A minibinder for the arginine decarboxylase AaxB, one mutation at a time

An arginine on an exposed strand is the most distinctive residue of this site: it carries a positive charge, and its long side chain can be met by hydrogen bonds or by packing. It belongs to the pyruvoyl-dependent arginine decarboxylase AaxB, a bacterial enzyme that removes carbon dioxide from arginine. The binder is a minibinder of 70 residues. Every structure here is a computed model, and every effect on binding is a computed estimate rather than a laboratory measurement, so whether any of these designs really binds is unknown.

Target sequence, AaxB: MLEVRRLYLVAGKAEGNTPLNAFDNALLAAGIGDVNLIKVSSIVPPGAEIVSDKPRLPRGALVPCVYSERVSTTPGERIAVALAVGLADDGFGVVMESEGESAEEACKRALSMVADAFQVRALRLARTLYIAVEHRVERCGSVVAACVYWQQ

Starting binder sequence: QEFIVAGNLGIRLGYLVPKNFEPKSPEAEKIYEELKEAAEKAKEADEEDAEEAVKEVIRLGNKLQKEQAK

This is the structural model for those sequences.
């Protein structure tokens, strides 16, 4: 079983020849393009350290994460995603992800979702960290934001 | 709620603490003040300094959380 020691907040954006290529390129820019991402729901275990460095992951590893992504082929369109991590006093937390037409809009939505998640759980929100990325599409663009769960 | 924001290069990182956040000890209060200063520096950092400024904000946030849990 995996023991989660660190959560990495990463983001990336890119253009690509196709929607899937753009997404793959955005994942590469975020430092998580050479692994297999396994979506998990939203929970931060107490004691995990949150970091913003790009993770050093073995190629082909199975990596748990929460992520949000968008792809667009509409030139001039602004696309954005955000991810917010709300933390209680003991480090337990909830991750929420969102989309928007700007980094600000996506961020506000993610923060609102974290606040709601803490209210439902009757937990005091001690701090929140977030990451957001926006991109104005040239031909075929993608944005991604992720919280990557890893052992180190 | 008070928002402390650091961002650069189309990517934004932010660290938020509620306006009613209350440090439980003198040690936590000192870290909290350091965190607020670091967050202001990160908001104003240029491209060369942005990565390190953001890392310092996150480091102090983690330190504050550990101190607050004592």
């Amino acid at each position: 079983m995996l023991e989660v020691r660190r959560l990495y907040l990463v983001a990336g954006k890119a253009e690509g020849n196709t929607p899937l290529n753009a997404f793959d390129n955005a994942l590469l820019a975020a430092g998580i393009g050479d692994v297999n991402l396994i979506k998990v729901s939203s929970i931060v275990p107490p004691g995990a350290e949150i970091v913003s460095d790009k993770p050093r992951l073995p190629r082909g590893a199975l990596v748990p994460c929460v992520y949000s992504e968008r792809v667009s082929t509409t030139p001039g369109e602004r696309i954005a995603v955000a991810l917010a991590v709300g933390l209680a006093d003991d480090g337990f937390g909830v991750v929420m992800e969102s989309e928007g037409e700007s980094a600000e809009e996506a961020c506000k939505r993610a923060l609102s979702m974290v606040a709601d998640a803490f209210q439902v759980r009757a937990l005091r929100l001690a701090r929140t960290l977030y990451i957001a990325v926006e991109h104005r599409v040239e031909r075929c663009g993608s944005v991604v934001a992720a919280c990557v769960y890893w052992q180190q | 709620q008070e928002f402390i924001v650091a961002g650069n290069l189309g990517i934004r990182l932010g660290y938020l603490v509620p306006k009613n956040f209350e440090p439980k000890s003198p040690e936590a209060e000192k870290i909290y003040e350091e965190l607020k200063e670091a967050a202001e520096k990160a908001k104003e950092a240029d491209e060369e300094d942005a990565e390190e400024a953001v890392k310092e904000v996150i480091r102090l946030g983690n330190k504050l959380q550990k101190e607050q849990a004592k």

The arginine is Arg127 of the target. It lies on a strand running from Arg127 to Ala132, and the binder laid its own strand alongside, with backbone hydrogen bonds from binder Gly14 to target Tyr130 and from binder Leu16 to target Thr128. Binder Tyr15, between them, packed on Arg127 and Leu129. From the binder's second helix, Asn62 and Gln65 also hydrogen-bonded to Arg127, while Lys55 formed a salt bridge with target Asp53 in a neighbouring loop. Each candidate below was built on the parent sequence, meaning the best design up to that point, and replaced it only if predicted to bind better.

The first candidate carried Y15W + L16I + N62S. In the parent sequence, Tyr15 packed on Arg127 and Leu129, Leu16 packed on Thr128 and Tyr130 besides its backbone bond, and Asn62 touched Glu49 and hydrogen-bonded to Arg127 and to the backbone of Ile50. Given Y15W + L16I + N62S, the binder was predicted to bind the target much worse, and the parent sequence stayed. The model gave no trustworthy placement for the new side chains, so the loss cannot be assigned to any one of them.

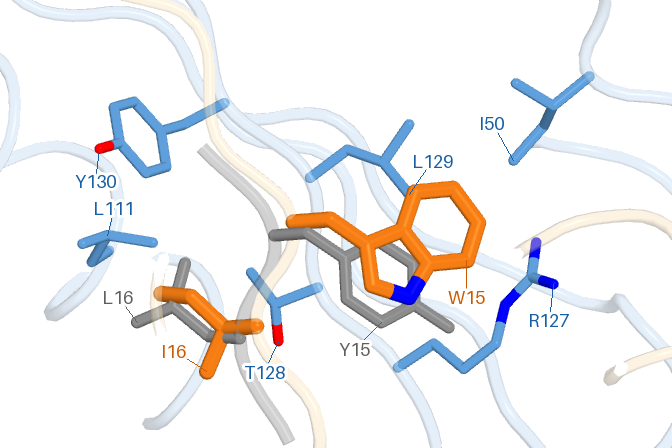
Close-up of Y15W and L16I, with the old side chains in gray, the new ones in orange and target residues including Arg127, Thr128, Leu129 and Tyr130 in blue. The close-ups each come from a single predicted structure, whose polar contacts are dashed; some don't hold up in repeat predictions, and the text doesn't count them.

The second candidate was L16W + P18M + Q65V. Leu16 held its place on Thr128 and Tyr130, Pro18 packed on target Ala126 at the end of the binder strand, and Gln65 both packed on and hydrogen-bonded to Arg127. The predicted outcome of L16W + P18M + Q65V was a large loss of binding, so nothing was carried forward. The new contacts could not be modelled reliably. Valine cannot hydrogen-bond through its side chain, which may have cost something at Arg127, but the three mutations were not separated.

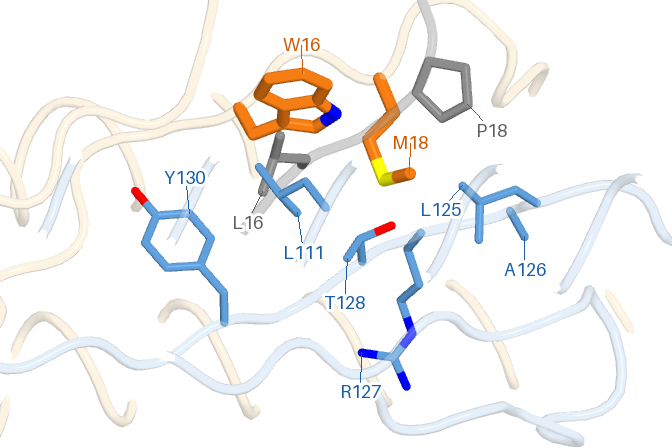
Close-up of L16W and P18M laid onto the earlier design's pose, near target residues Leu111, Ala126, Thr128 and Tyr130.

Next came P18S alone, at the proline that packed on Ala126. Against the target, the P18S form was predicted to perform about on a par with the parent sequence, which was kept. Ser18 still packed on Ala126 and added a backbone hydrogen bond to it, plus a hydrogen bond to target Arg124. Elsewhere, binder Phe3, Asn8 and Leu9 gained contacts, while Gly10 lost its backbone bond to Glu134 and Ile11 its packing on Ile131 and Val133. These gains and losses may roughly have cancelled.

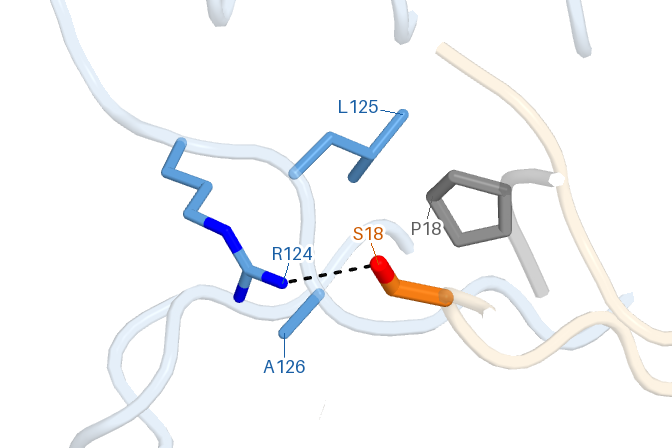
Close-up of P18S, with target residues Arg124, Leu125 and Ala126.

The following candidate combined Q1F + Y15R + F21W. Gln1 had no steady contact, Phe21 only grazed Ala126, and Tyr15 packed on Arg127 and Leu129. With Q1F + Y15R + F21W, the binder was predicted to bind the target worse, and the parent sequence remained. No dependable pose came with it. One plausible contributor is Y15R, which would bring a second positive charge towards Arg127, though the other two mutations cannot be excluded.

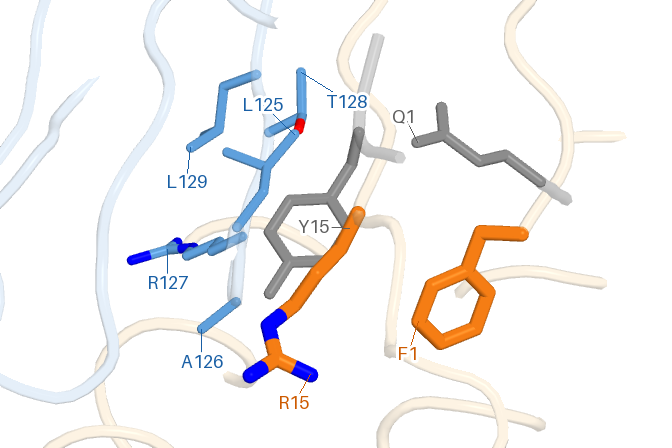
Close-up of Q1F and Y15R, with target residues including Leu125, Ala126, Arg127 and Leu129.

G14Y + P18W + Q65H then altered three contact positions: Gly14, paired through its backbone with Tyr130; Pro18, on Ala126; and Gln65, on Arg127. The predicted outcome of G14Y + P18W + Q65H was a large loss of binding, and the parent sequence was retained. The modelled pose was too uncertain to read contacts from. Two of the changes added considerable bulk along the strand, which may have disturbed its fit, but the group does not show which mutation mattered.

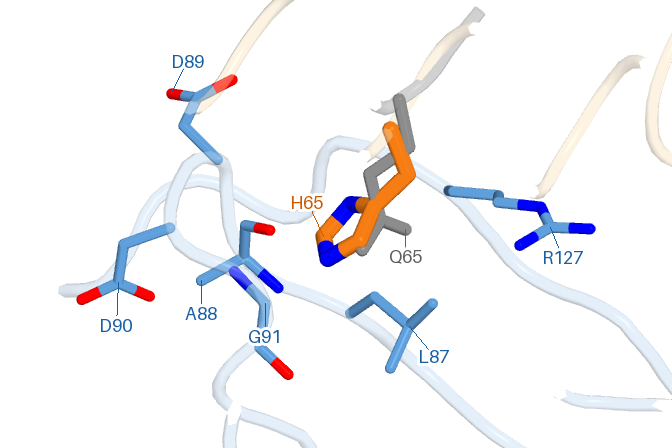
Close-up of Q65H, with target residues including Asp89, Asp90 and Arg127.

The next candidate was I11D + L13M + G61A. Ile11, in the loop before the binder strand, packed on target Ala11, Ile131 and Val133; Leu13 packed on Ile131; and Gly61, on the second helix, came only lightly near Arg127. Against the target, the I11D + L13M + G61A form was predicted to perform far better than the parent sequence, and all three mutations were carried forward. Asp11 made only slight contact with Ala103 and Ala132, Met13 packed on Leu9 and Ile131, and Ala61 still just brushed Arg127. The whole pose shifted: binder Val5 and Leu9 now packed on Tyr130, and Tyr15 exchanged its packing on Arg127 for a hydrogen bond to it. The credit belongs to the group, since no candidate separated the three.

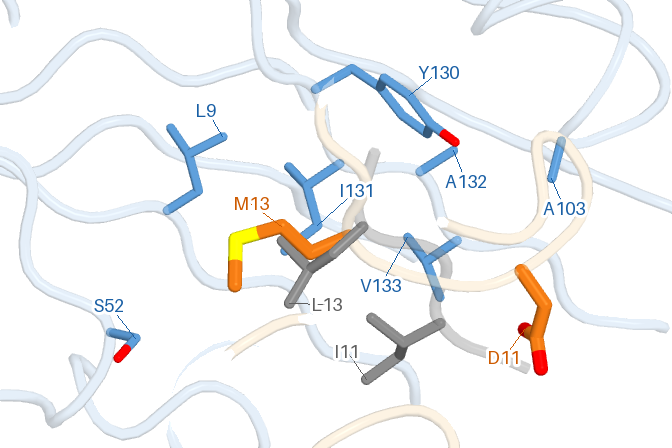
Close-up of I11D and L13M, with target residues including Leu9, Ala103, Ile131 and Ala132.

From this new parent sequence came G7W + L16D + I58L. Gly7 lay lightly against Tyr130, Leu16 paired with and packed on Thr128 and also packed on Tyr130, and Ile58 packed on target Ser52. Given G7W + L16D + I58L, the binder was predicted to bind the target much worse, so the parent sequence stood. Its contacts could not be placed with confidence. L16D puts a charge where a greasy side chain had packed, a likely but unproven part of the loss.

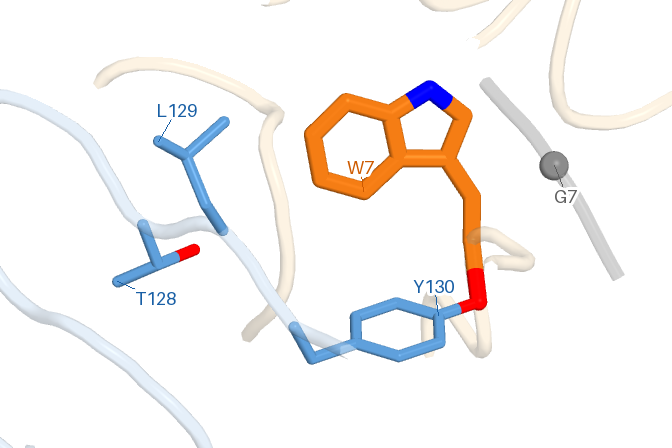
Close-up of G7W, with target residues Thr128, Leu129 and Tyr130.

G10H + K55T + A61E followed. Gly10 sat lightly near Ala103 and Glu104, Lys55 packed on Ser52 and held its salt bridge with Asp53, and Ala61 only skimmed Arg127. The predicted outcome of G10H + K55T + A61E was a loss of binding, and none of it was kept. Glu61 did form a salt bridge with Arg127, and binder Glu51 formed one with target Lys54. Thr55, being uncharged, kept only the packing on Ser52, and Met13 left Leu9. Losing the Lys55 charge pair may have outweighed the new ones, though the mutations came together.

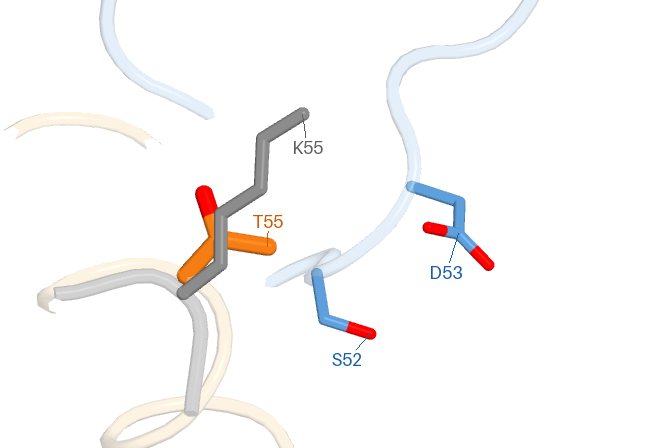
Close-up of K55T, with target residues Ser52 and Asp53.

Y15I was then tried alone, replacing the tyrosine that hydrogen-bonded to Arg127 and packed on Leu129. Against the target, the Y15I form was predicted to perform far worse than the parent sequence, which was kept. Ile15 still packed on Leu129, but its side chain cannot hydrogen-bond, so the link to Arg127 was gone. That is the likeliest reason, given that small packing gains by Met13, Pro18 and Asn62 did not compensate.

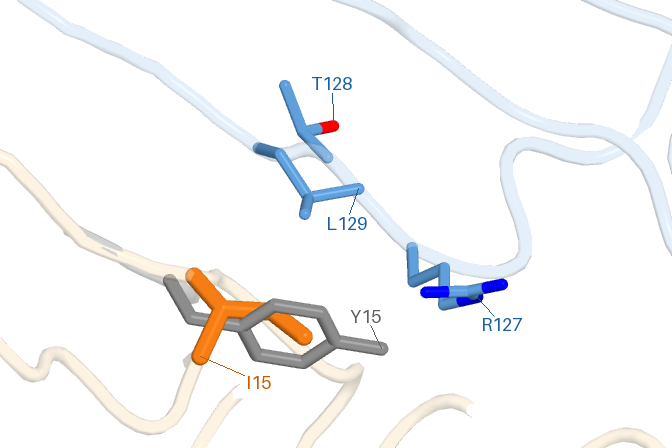
Close-up of Y15I, with target residues Arg127, Thr128 and Leu129.

G14L, also alone, changed the glycine whose backbone paired with Tyr130. With G14L, the binder was predicted to bind the target much worse, and the parent sequence stayed. No reliable pose was available. The simplest inference is that a bulky side chain does not suit this point on the strand.

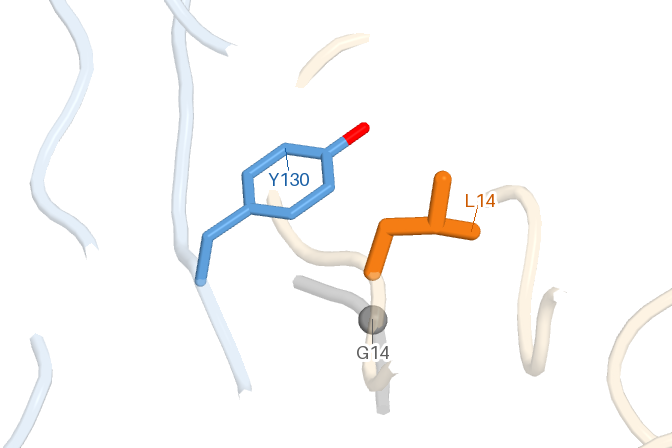
Close-up of G14L, with target residue Tyr130.

R12G changed the loop residue just before the binder strand. Arg12 made only faint contact with Tyr130, Ile131 and Ala132. The predicted outcome of R12G was a large gain in binding, and the mutation was carried forward. Gly12 formed a backbone hydrogen bond with Ala132, while Met13 lost its packing on Leu9. Removing a long, charged side chain that was contributing little probably let the backbone settle against the target.

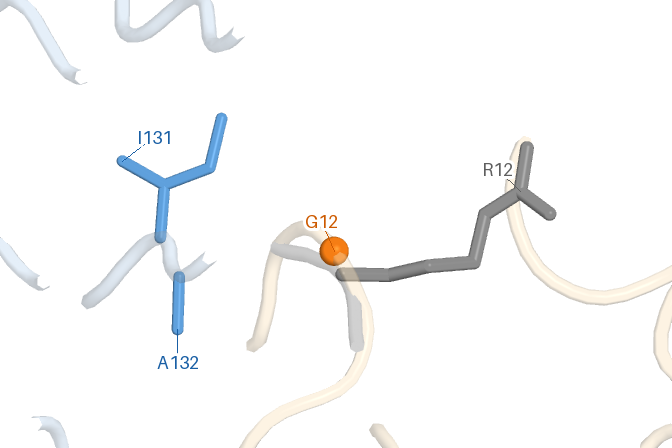
Close-up of R12G, with target residues Ile131 and Ala132.

On this parent sequence, A61L enlarged the small helix residue that just reached Arg127. Against the target, the A61L form was predicted to perform far worse than the parent sequence, so Ala61 was kept. The pose was not reliable enough to show new contacts. Leucine's greater size, in a spot close to the target, may be the problem.

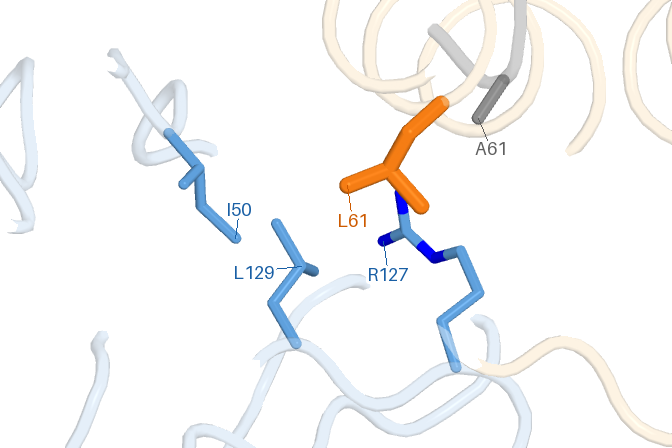
Close-up of A61L, with target residues Ile50, Arg127 and Leu129.

Y15F + I58F + Q65H changed three contacts together: the hydrogen bond from Tyr15 to Arg127, the packing of Ile58 on Ser52, and the packing and hydrogen bond of Gln65 on Arg127. Given Y15F + I58F + Q65H, the binder was predicted to bind the target much worse, and the parent sequence remained. Phe15 packed on Arg127 and Leu129, Phe58 spread over Val51, Ser52 and Leu129, and His65 packed on Arg127. Yet all the hydrogen bonds to Arg127 had vanished, including that of the unchanged Asn62. Extra packing apparently did not make up for the lost polar contacts.

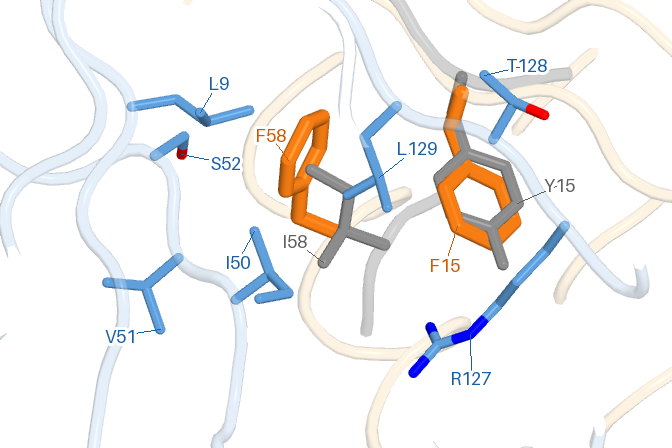
Close-up of Y15F and I58F, with target residues including Val51, Ser52, Arg127 and Leu129.

L16V trimmed the leucine that paired with and packed on Thr128. The predicted outcome of L16V was a large loss of binding, and Leu16 was retained. Val16 kept both kinds of contact with Thr128, and Met13 regained Leu9, but binder Lys66 lost its salt bridge with target Glu49. The smaller side chain may fill the site less well, but the listed contacts only partly explain so large a drop.

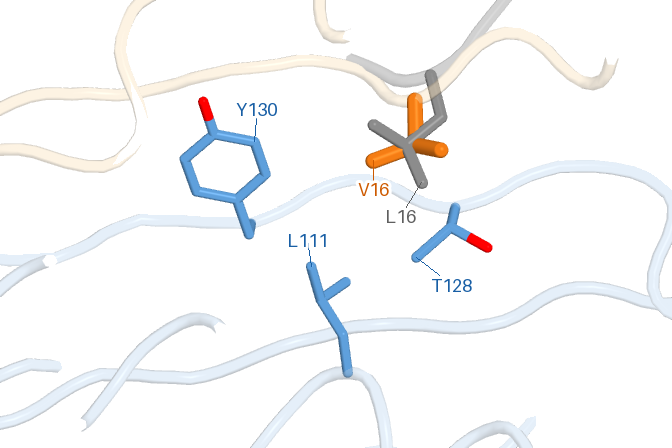
Close-up of L16V, with target residues Leu111, Thr128 and Tyr130.

G14A made the smallest possible addition at the glycine paired with Tyr130. Against the target, the G14A form was predicted to perform worse than the parent sequence, which was kept. Ala14 preserved the backbone bond and even packed on Tyr130. The contacts therefore do not explain the loss, though even this little extra bulk may be unwelcome.

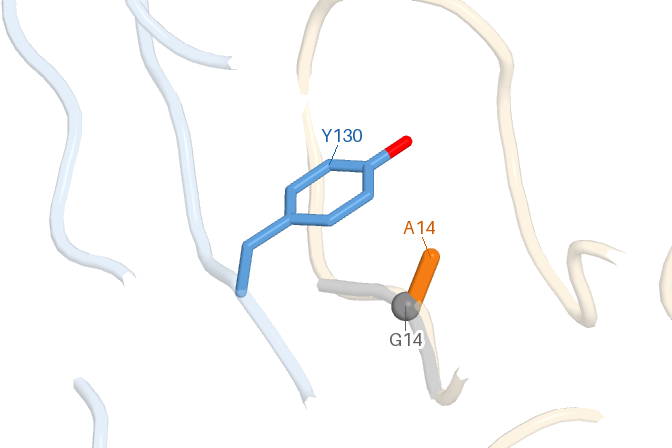
Close-up of G14A, with target residue Tyr130.

V5S + Y15H + A61T touched Val5, which packed on Tyr130; Tyr15, bound to Arg127 and Leu129; and Ala61, near Arg127. With V5S + Y15H + A61T, the binder was predicted to bind the target much worse, and the parent sequence stayed. No firm contacts could be read from the model. V5S swaps a greasy side chain for a small polar one, a possible cost against Tyr130, but the shares of the three remain unknown.

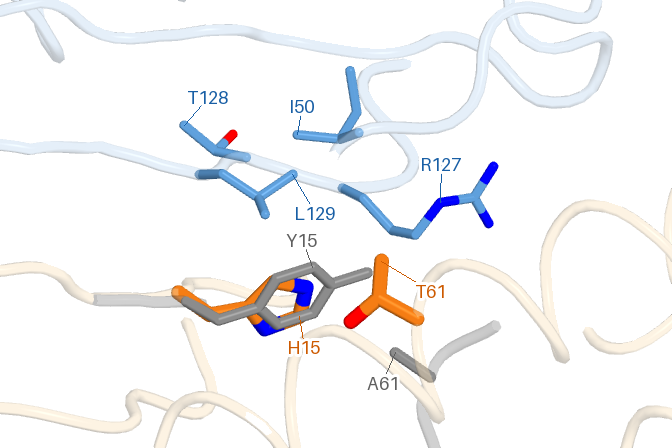
Close-up of Y15H and A61T, with target residues including Ile50, Arg127 and Leu129.

N62D altered the asparagine that hydrogen-bonded to Arg127 and to the backbone of Ile50. The predicted outcome of N62D was a large loss of binding, so Asn62 was kept. Asp62 lost both bonds and sat close to Glu49, also negatively charged. Lys66 lost its salt bridge with Glu49, and Ile58 its packing on Ser52. Repulsion between like charges is the probable reason, and new packing by Met13 and Leu16 did not offset it.

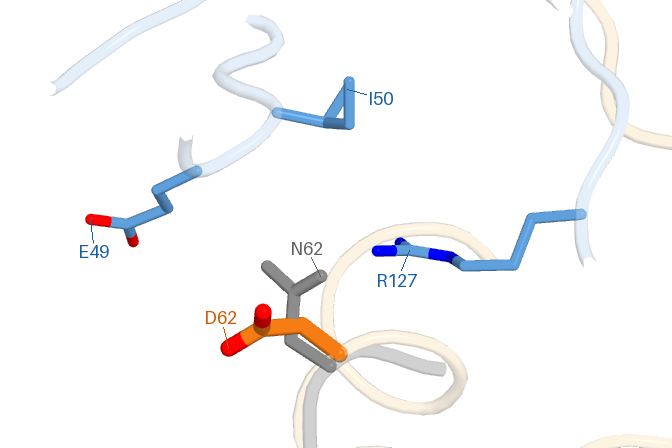
Close-up of N62D, with target residues Glu49, Ile50 and Arg127.

G12F returned to the loop glycine whose backbone paired with Ala132. Against the target, the G12F form was predicted to perform far worse than the parent sequence, and Gly12 stayed. Phe12 kept the backbone bond, but binder Leu9 lost its own backbone bond to Tyr130. A large aromatic side chain seems to have been poorly tolerated here.

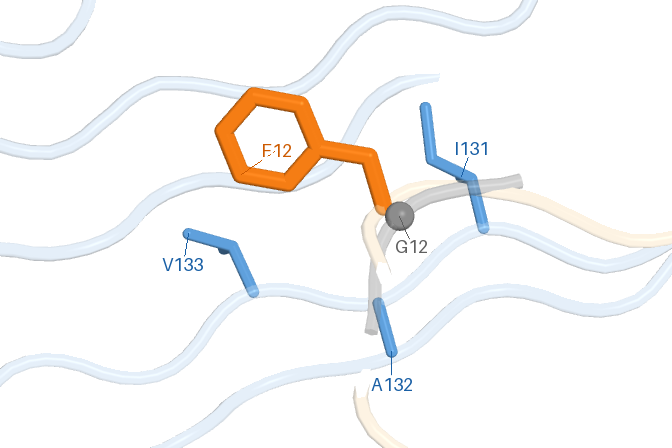
Close-up of G12F, with target residues Ile131, Ala132 and Val133.

G7A added a little bulk at a glycine lying lightly against Tyr130. Given G7A, the binder was predicted to bind the target worse, and the parent sequence was kept. Ala7 touched Tyr130 as lightly as before and Met13 regained Leu9, but Leu9 again lost its backbone bond to Tyr130, which may account for the drop.

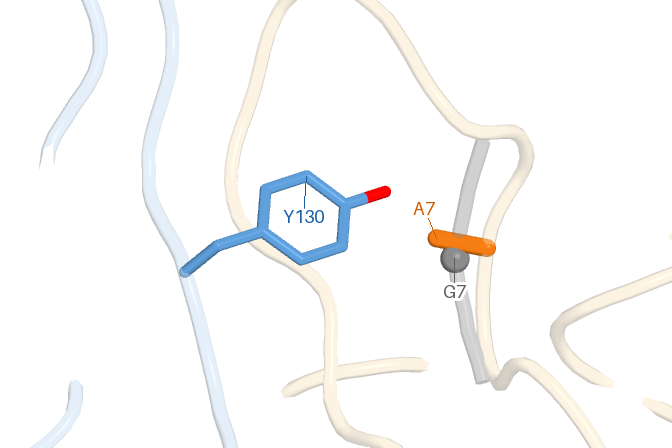
Close-up of G7A, with target residue Tyr130.

The overall best was therefore the design carrying I11D + R12G + L13M + G61A, predicted to bind far better than the starting sequence.

Final binder sequence: QEFIVAGNLGDGMGYLVPKNFEPKSPEAEKIYEELKEAAEKAKEADEEDAEEAVKEVIRLANKLQKEQAK

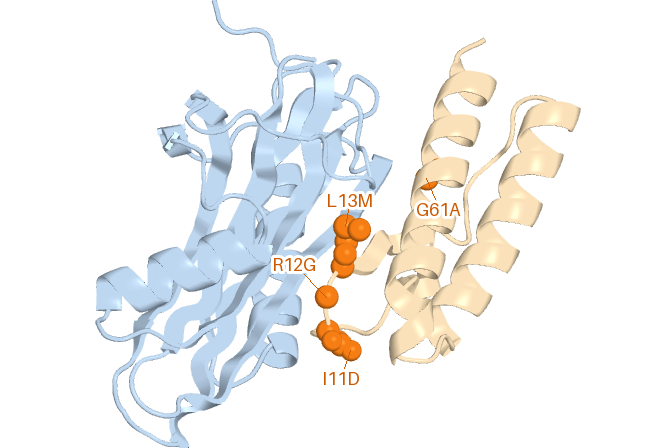
The whole final complex, with the target in pale blue, the binder in pale orange and the side chains that differ from the start as orange spheres.

What this target wants, as far as the predictions go, is a binder strand that pairs closely with Thr128, Tyr130 and Ala132, and a helix that supplies polar groups to Arg127. Along the strand, the predictions favor glycine at positions 12 and 14: Gly12 outdid both arginine and phenylalanine, and at position 14 even alanine cost something. Gly7 also appears best left small. Leucine is favored at position 16, where valine alone was costly.

Around Arg127, the predictions favor a side chain at position 15 that can both hydrogen-bond and pack, as tyrosine does; isoleucine alone lost heavily, and tryptophan, arginine, phenylalanine and histidine fared poorly in combinations. Asn62 is favored as a neutral, hydrogen-bonding residue, and an acid there should be avoided because Glu49 is close. Gln65 seems to play a similar polar role, and Lys55 suits Asp53, but both were changed only alongside other residues, so that advice is weaker. Position 61 favors a small residue: leucine alone was costly, and a new salt bridge from glutamate did not rescue its group.

Position 18 looks more forgiving, since serine alone made little difference. Asp11, Met13 and Ala61 arrived together, and which of them helped remains open. The broadest lesson the predictions support is to keep the strand slim and the contacts with Arg127 polar, and not to expect added bulk or one new charge pair to repay the loss of either.